Scientist: The target is 7,8-dihydroneopterin aldolase from Alphaproteobacteria.

Target sequence: MAITRIFIRNLELLARIGIHGHEQGMPQPVRINVDLEAEASPRQDSVEEVVDYETIANGIRDIIADGHINLAETLAERIAAKCLADARVSKARIRVEKLHALQGAEAAGVEIERP

Starting minibinder sequence: EEEEFDIRDNPREFAYALYEAGEEFGIDDDRFFQYLFRHGRRNGGRLSLDTLKDAYEEFAARYDSDYRDDADRAIRFLEAFFERLMENRRRRRQ

All structures and effects on binding here are computed rather than measured.

In which direction does D30S+R41H shift affinity?

Colleague: Downward; affinity is predicted to drop. In the binder's second helix, Asp30 and Arg41 form salt bridges with target Arg16 and Glu12, respectively. Ser30 instead touches target Ala65, while His41 hydrogen-bonds to Glu12. These contacts apparently don't repay the lost charge pairs. The starting design remains the template, the design that receives the edits.

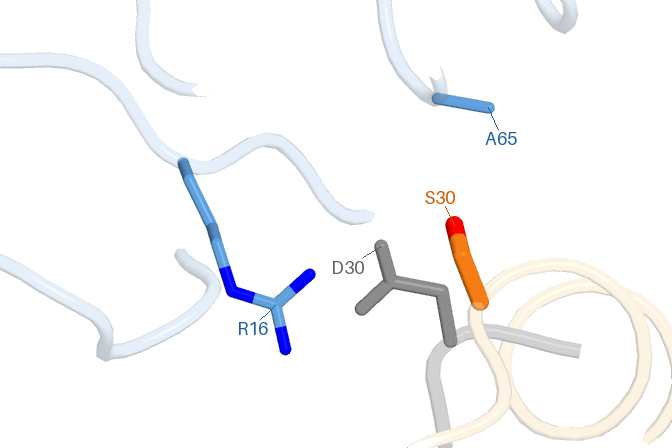
D30S near target Arg16 and Ala65, with the old side chain gray, the new one orange and target residues blue. In every panel, a dashed line is a polar contact in that particular model; the text goes by what most predictions agree on, which may be fewer bonds.

Scientist: Is complex formation favoured or disfavoured by Y19I+F33Y?

Colleague: Strongly disfavoured, in the prediction. Binder Tyr19, in the first helix, lies against the target's Gly25, Met26 and Pro27 loop, while Phe33, in the second, grazes target Leu14 and Arg16. The edits remove one ring and add a hydroxyl to the other. The mutant can't be placed reliably, so its contacts offer no explanation.

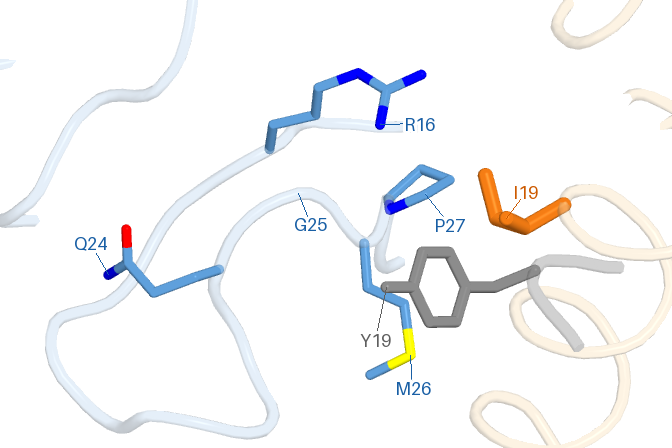
Y19I beside target Gly25, Met26 and Pro27.

Scientist: What does R12Y+A15Q do to binding?

Colleague: It is predicted to weaken binding greatly. Arg12, in the binder's first helix, hydrogen-bonds to target Gln28 and the backbone of Leu99 and His100. Tyrosine probably can't reproduce that network, and glutamine may fit poorly where binder Ala15 skims the target. No dependable complex emerges to check either idea.

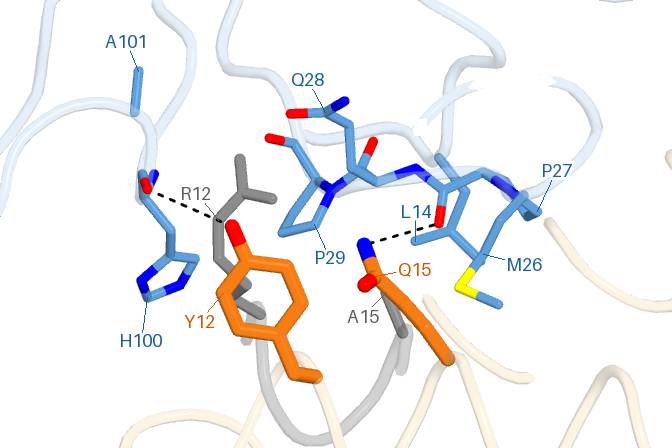
R12Y+A15Q with target Pro27, Gln28, Pro29 and His100.

Scientist: Is F14K+Y19T tolerated without loss of affinity?

Colleague: No, a large loss is expected, and the binding mode becomes uncertain. In the binder's first helix, Lys14 puts a charge where phenylalanine brushes the nonpolar target Leu14, and Thr19 offers the Met26 loop less surface than tyrosine. Either could hurt.

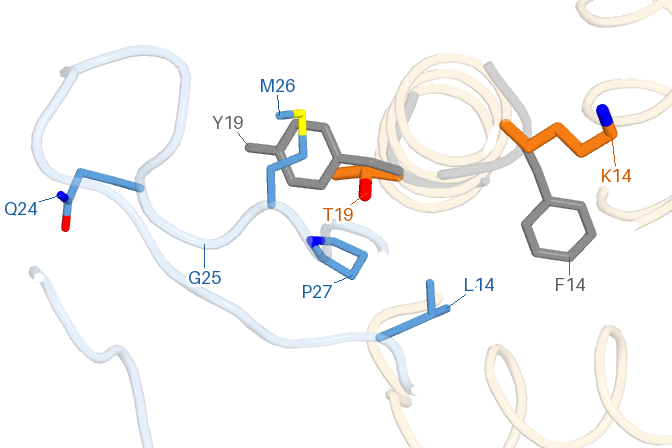
F14K+Y19T laid onto the template's pose, with target Leu14, Met26 and Pro27.

Scientist: Evaluate the effect of Y16F+F33M+F37D on affinity.

Colleague: Computed affinity decreases sharply, with no trustworthy placement. In the template, first-helix Tyr16 rests on target Met26, and second-helix Phe37 covers target Glu12, Leu13 and Leu14. Aspartate there would bring negative charge near a glutamate and remove nonpolar cover. That is a plausible cause, though the other edits may contribute.

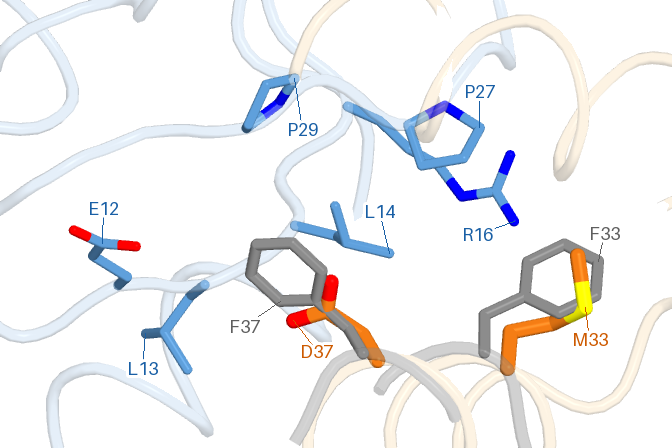
F33M+F37D superimposed on the template's pose, near target Glu12, Leu13, Leu14 and Arg16.

Scientist: How would you describe the impact of F33I+F37H on binding?

Colleague: Very negative, according to the prediction. The binder trades two phenylalanines near target Leu14 for a branched chain and a smaller, more polar ring. They may cover that leucine less well, but the mutant's arrangement is unresolved.

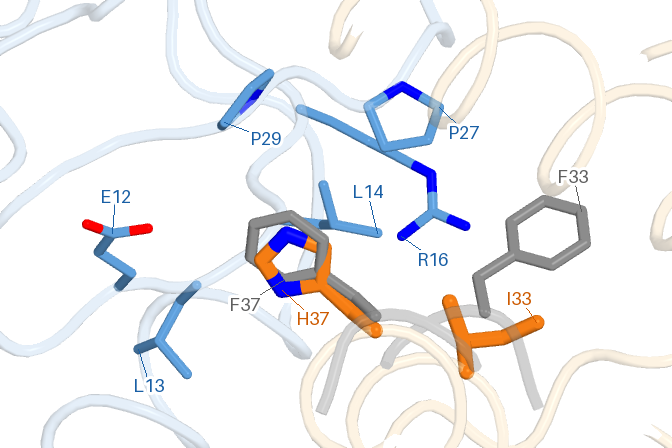
F33I+F37H with target Glu12, Leu13, Leu14 and Pro27.

Scientist: Which way does R12T+F37L shift affinity?

Colleague: Steeply downward, as modelled, and without a credible bound structure. Threonine is probably too short for binder Arg12's hydrogen bonds, and leucine keeps Phe37's nonpolar character without its flat face. Their effects can't be separated.

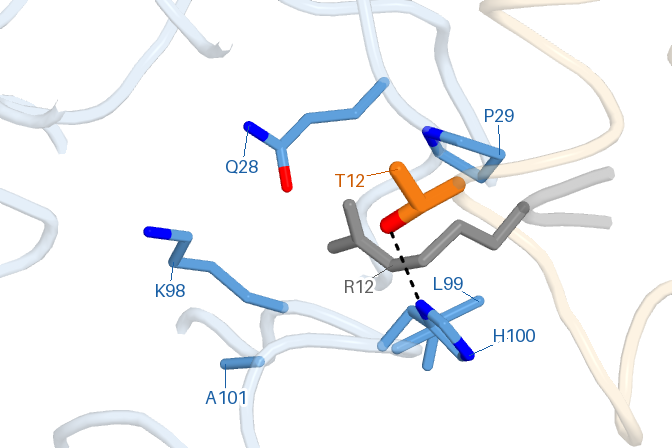
R12T near target Gln28, Pro29, Leu99 and His100.

Scientist: Does D30I+R41L favour or disfavour complex formation?

Colleague: Formation is predicted to be favoured, and this mutant becomes the template. Both positions give up their salt bridges, but binder Ile30 nestles against target Leu14, Arg16 and Ala65, and Leu41 stays against target Glu12. Binder Arg31 also gains a salt bridge to target Asp62 and contact with Ala65. Since serine and histidine fare worse at these positions, nonpolar packing seems to be what compensates. Even charged residues have carbon stems to lean on.

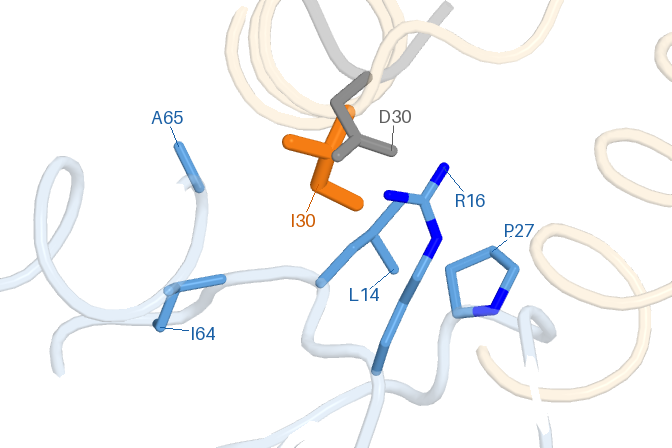
D30I among target Leu14, Arg16, Ile64 and Ala65.

Scientist: What happens to binding with I30Y+Q34T?

Colleague: Modelled binding weakens severely. Binder Tyr30 meets target Arg16 and Pro27, leaving Leu14 and Ala65, and binder Arg31 loses its new contacts. One helical turn along, Gln34 hydrogen-bonds to the backbone of target Leu14, which Thr34 hardly reaches. The ring may be too bulky for its spot, and the threonine too short.

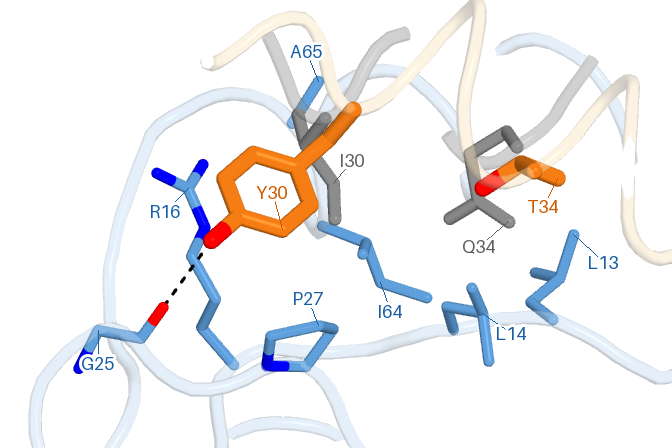
I30Y+Q34T with target Leu13, Leu14, Arg16, Pro27 and Ala65.

Scientist: Can the binder take D29Q+F33M without losing affinity?

Colleague: No, predicted affinity falls a long way. Binder Asp29, in the loop between the first two helices, only brushes target Arg16, and Phe33 only brushes target Leu14 and Pro27. Such light contacts don't explain the loss, and the mutant has no well-defined position on the target.

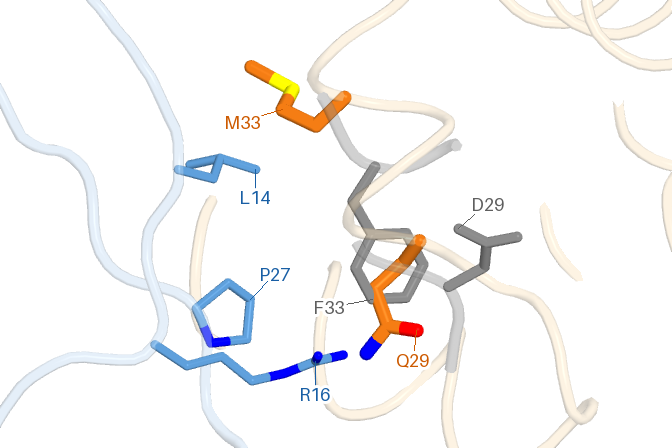
D29Q+F33M laid onto the template's pose, with target Leu14, Arg16 and Pro27.

Scientist: Assess the effect of A15G+F37R on affinity.

Colleague: A large decrease is computed. Glycine at binder position 15 may loosen the first helix, while Arg37 replaces the ring over target Leu13 and Leu14 with a flexible, charged chain. Target Glu12 is nearby, but no reliable structure supports a pairing.

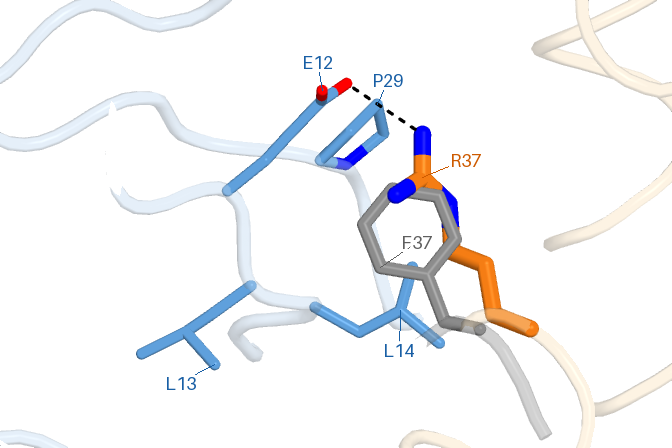
F37R beside target Glu12, Leu13 and Leu14.

Scientist: What is the impact of F14V+F37V+L41K?

Colleague: Negative for predicted binding. Binder Lys41 restores a salt bridge with target Glu12, but Val14 has no lasting contact, and Val37 only grazes target Leu14. The charge pair apparently can't offset the packing lost with the larger nonpolar side chains.

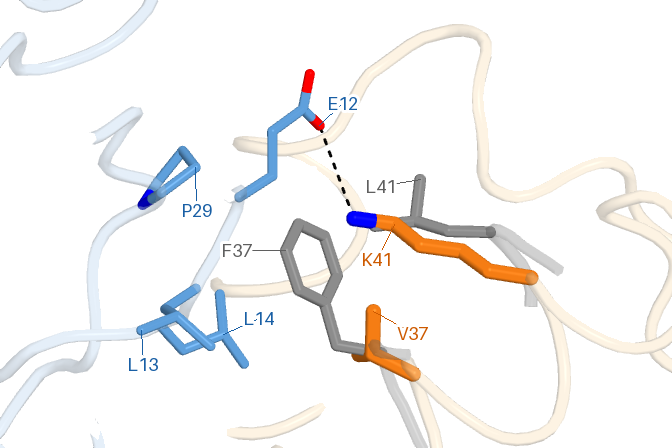
F37V+L41K with target Glu12, Leu13 and Leu14.

Scientist: Predict the direction in which F14H+L41M shifts affinity.

Colleague: Downward; a steep drop is expected. Binder His14 is more polar than the phenylalanine near target Leu14, and Met41 is more flexible than the leucine against target Glu12. The mutant's docking is uncertain, and the old contacts don't account for so large an effect.

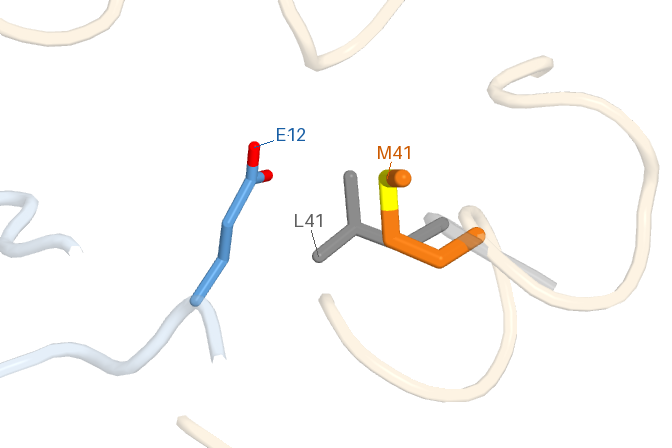
L41M overlaid on the template's pose, next to target Glu12.

Scientist: Is complex formation favoured or disfavoured by L18M+R38F?

Colleague: Disfavoured, as computed. In the binder's first helix, Met18 makes fuller contact with target Leu14 than leucine does. In the second, Phe38 removes a positive charge close to target Arg61 but finds no stable partner. Better contact and less repulsion both sound helpful, so the loss goes unexplained.

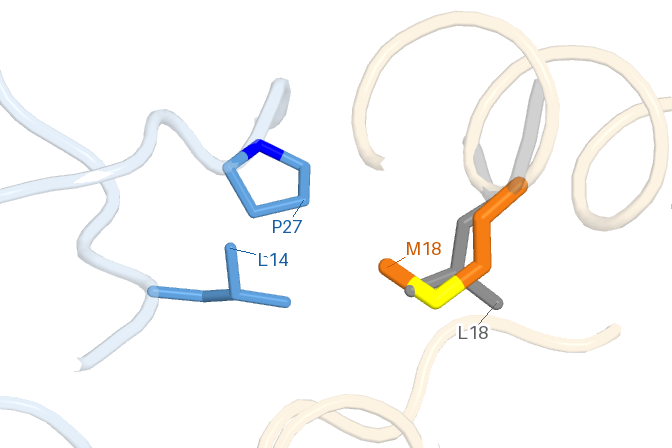
L18M near target Leu14 and Pro27.

Scientist: What does Y19H+R38Q do to binding?

Colleague: It strengthens predicted binding, and both edits join the template. Binder His19 keeps a ring against target Met26 and Pro27 and adds a hydrogen bond to the Gly25 backbone. Binder Gln38 replaces the like-charge encounter with a hydrogen bond to target Arg61, bonds to the Glu12 backbone and touches Leu13. Unlike phenylalanine, its amide can both donate and accept hydrogen bonds, which probably suits this spot. Binder Phe14 also settles onto target Leu14. Neither edit can take sole credit.

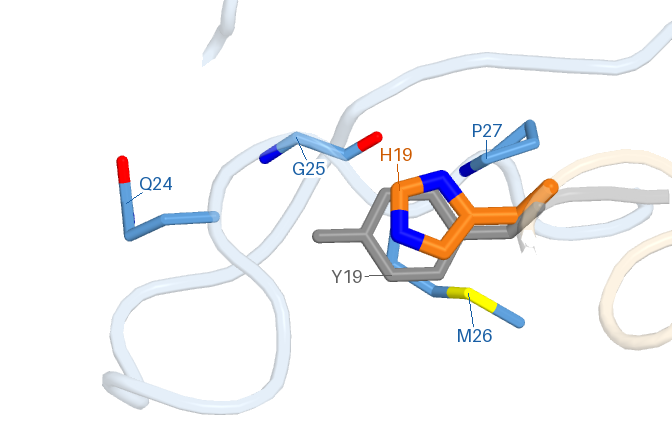
Y19H beside target Gly25, Met26 and Pro27.

Scientist: Is Y16N+F33N tolerated?

Colleague: No, modelled affinity is lost. Binder Asn16 scarcely reaches target Met26, where tyrosine rests, and Asn33 only skims target Leu14 and Pro27. Binder Arg12 gains a hydrogen bond to the target's His100 backbone, but the loss of nonpolar surface probably outweighs it.

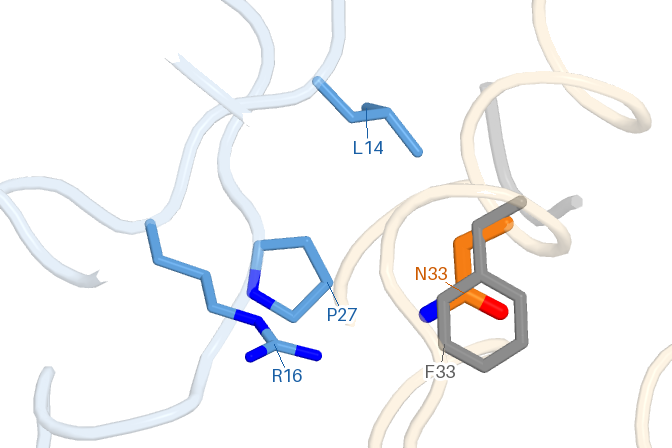
F33N with target Leu14, Arg16 and Pro27.

Scientist: Evaluate the effect of P11W+L18A+L41K on affinity.

Colleague: Predicted affinity decreases greatly, and no convincing complex appears. Pro11, in the binder's first helix, fits against target Pro29 and His100, where tryptophan may be too large. Ala18 also shortens a side chain near target Leu14, and Lys41 replaces the leucine on target Glu12, so the cause stays open.

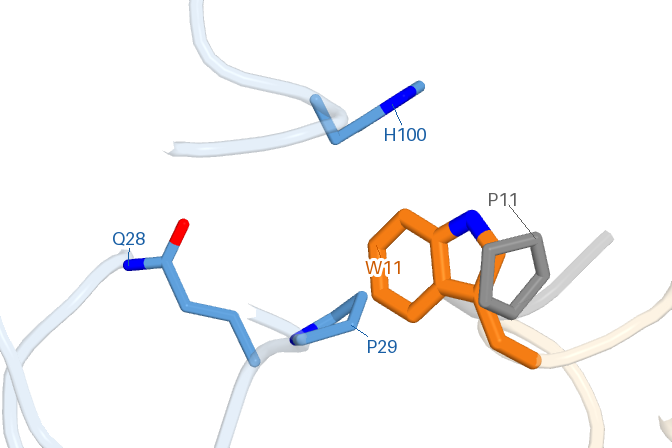
P11W near target Gln28, Pro29 and His100.

Scientist: How would you describe the impact of A15W+Q38W?

Colleague: Negative, going by the prediction. Where alanine makes only glancing contact, binder Trp15 spreads over target Met26 through Pro29 and His100, and a few contacts appear elsewhere. But binder Pro11 and Arg12 leave target Pro29, Arg12 loses its bond to target Gln28, and Trp38 keeps none of glutamine's interactions. A large side chain may win contacts at its neighbours' expense.

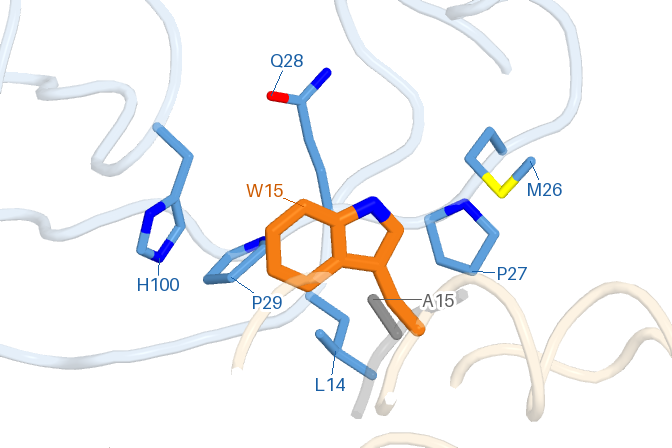
A15W with target Met26, Pro27, Gln28, Pro29 and His100.

Scientist: In which direction does Y16L+D28T+Q34N shift affinity?

Colleague: Upward; affinity is predicted to rise, and this becomes the template. Binder Leu16 still rests on target Met26, and Asn34 preserves the contact with target Leu13 and Leu14, including the backbone hydrogen bond. In the binder's loop, Thr28 trades aspartate's salt bridge with target Arg16 for a hydrogen bond from its own backbone. Binder Ile30 now reaches target Ile64, Phe33 closes on Pro27, and Arg12 bonds to the His100 backbone. The edits together may let the surfaces fit more closely.

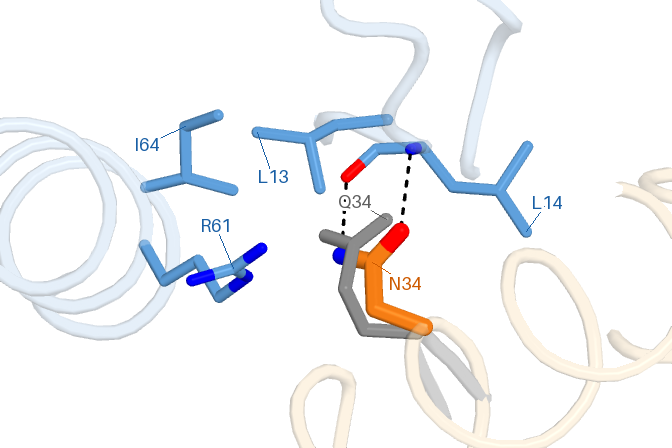
Q34N near target Leu13, Leu14, Arg61 and Ile64.

Scientist: Which design is best overall?

Colleague: That one, which is predicted to bind far better than the start. It carries Y16L+Y19H+D28T+D30I+Q34N+R38Q+R41L.

Final sequence: EEEEFDIRDNPREFALALHEAGEEFGITDIRFFNYLFQHGLRNGGRLSLDTLKDAYEEFAARYDSDYRDDADRAIRFLEAFFERLMENRRRRRQ

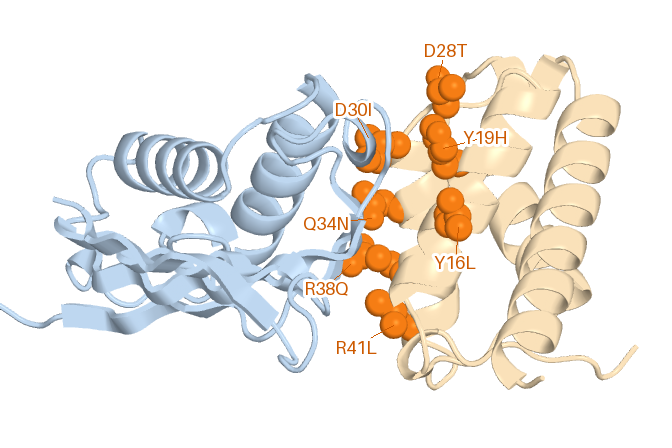
The whole final complex, with the target pale blue, the binder pale orange and side chains that differ from the start as orange spheres.

Scientist: What does this target want from a binder?

Colleague: The edits come in groups, so individual preferences are inferences. On the binder's first helix, the predictions favour compact Pro11 against target Pro29 and His100, Arg12 bonding to target Gln28 and the Leu99 and His100 backbone, and a small Ala15. The target's Met26 loop suits a nonpolar Leu16 and a hydrogen-bonding ring such as His19.

On the second helix, they favour branched, nonpolar Ile30 among target Leu14, Arg16, Ile64 and Ala65, and Leu41 against target Glu12. Amides at binder positions 34 and 38 engage the backbone of the target's strand, with Gln38 also bonding to target Arg61. Binder Phe37 covers that strand, supported by Phe14 on target Leu14 and Phe33 on target Pro27.

The predictions argue against replacing those phenylalanines or binder Arg12, against bulky rings at binder positions 11, 15, 30 and 38, and against positive charge beside target Arg61. The starting salt bridges appear dispensable when close packing and backbone hydrogen bonds take their place.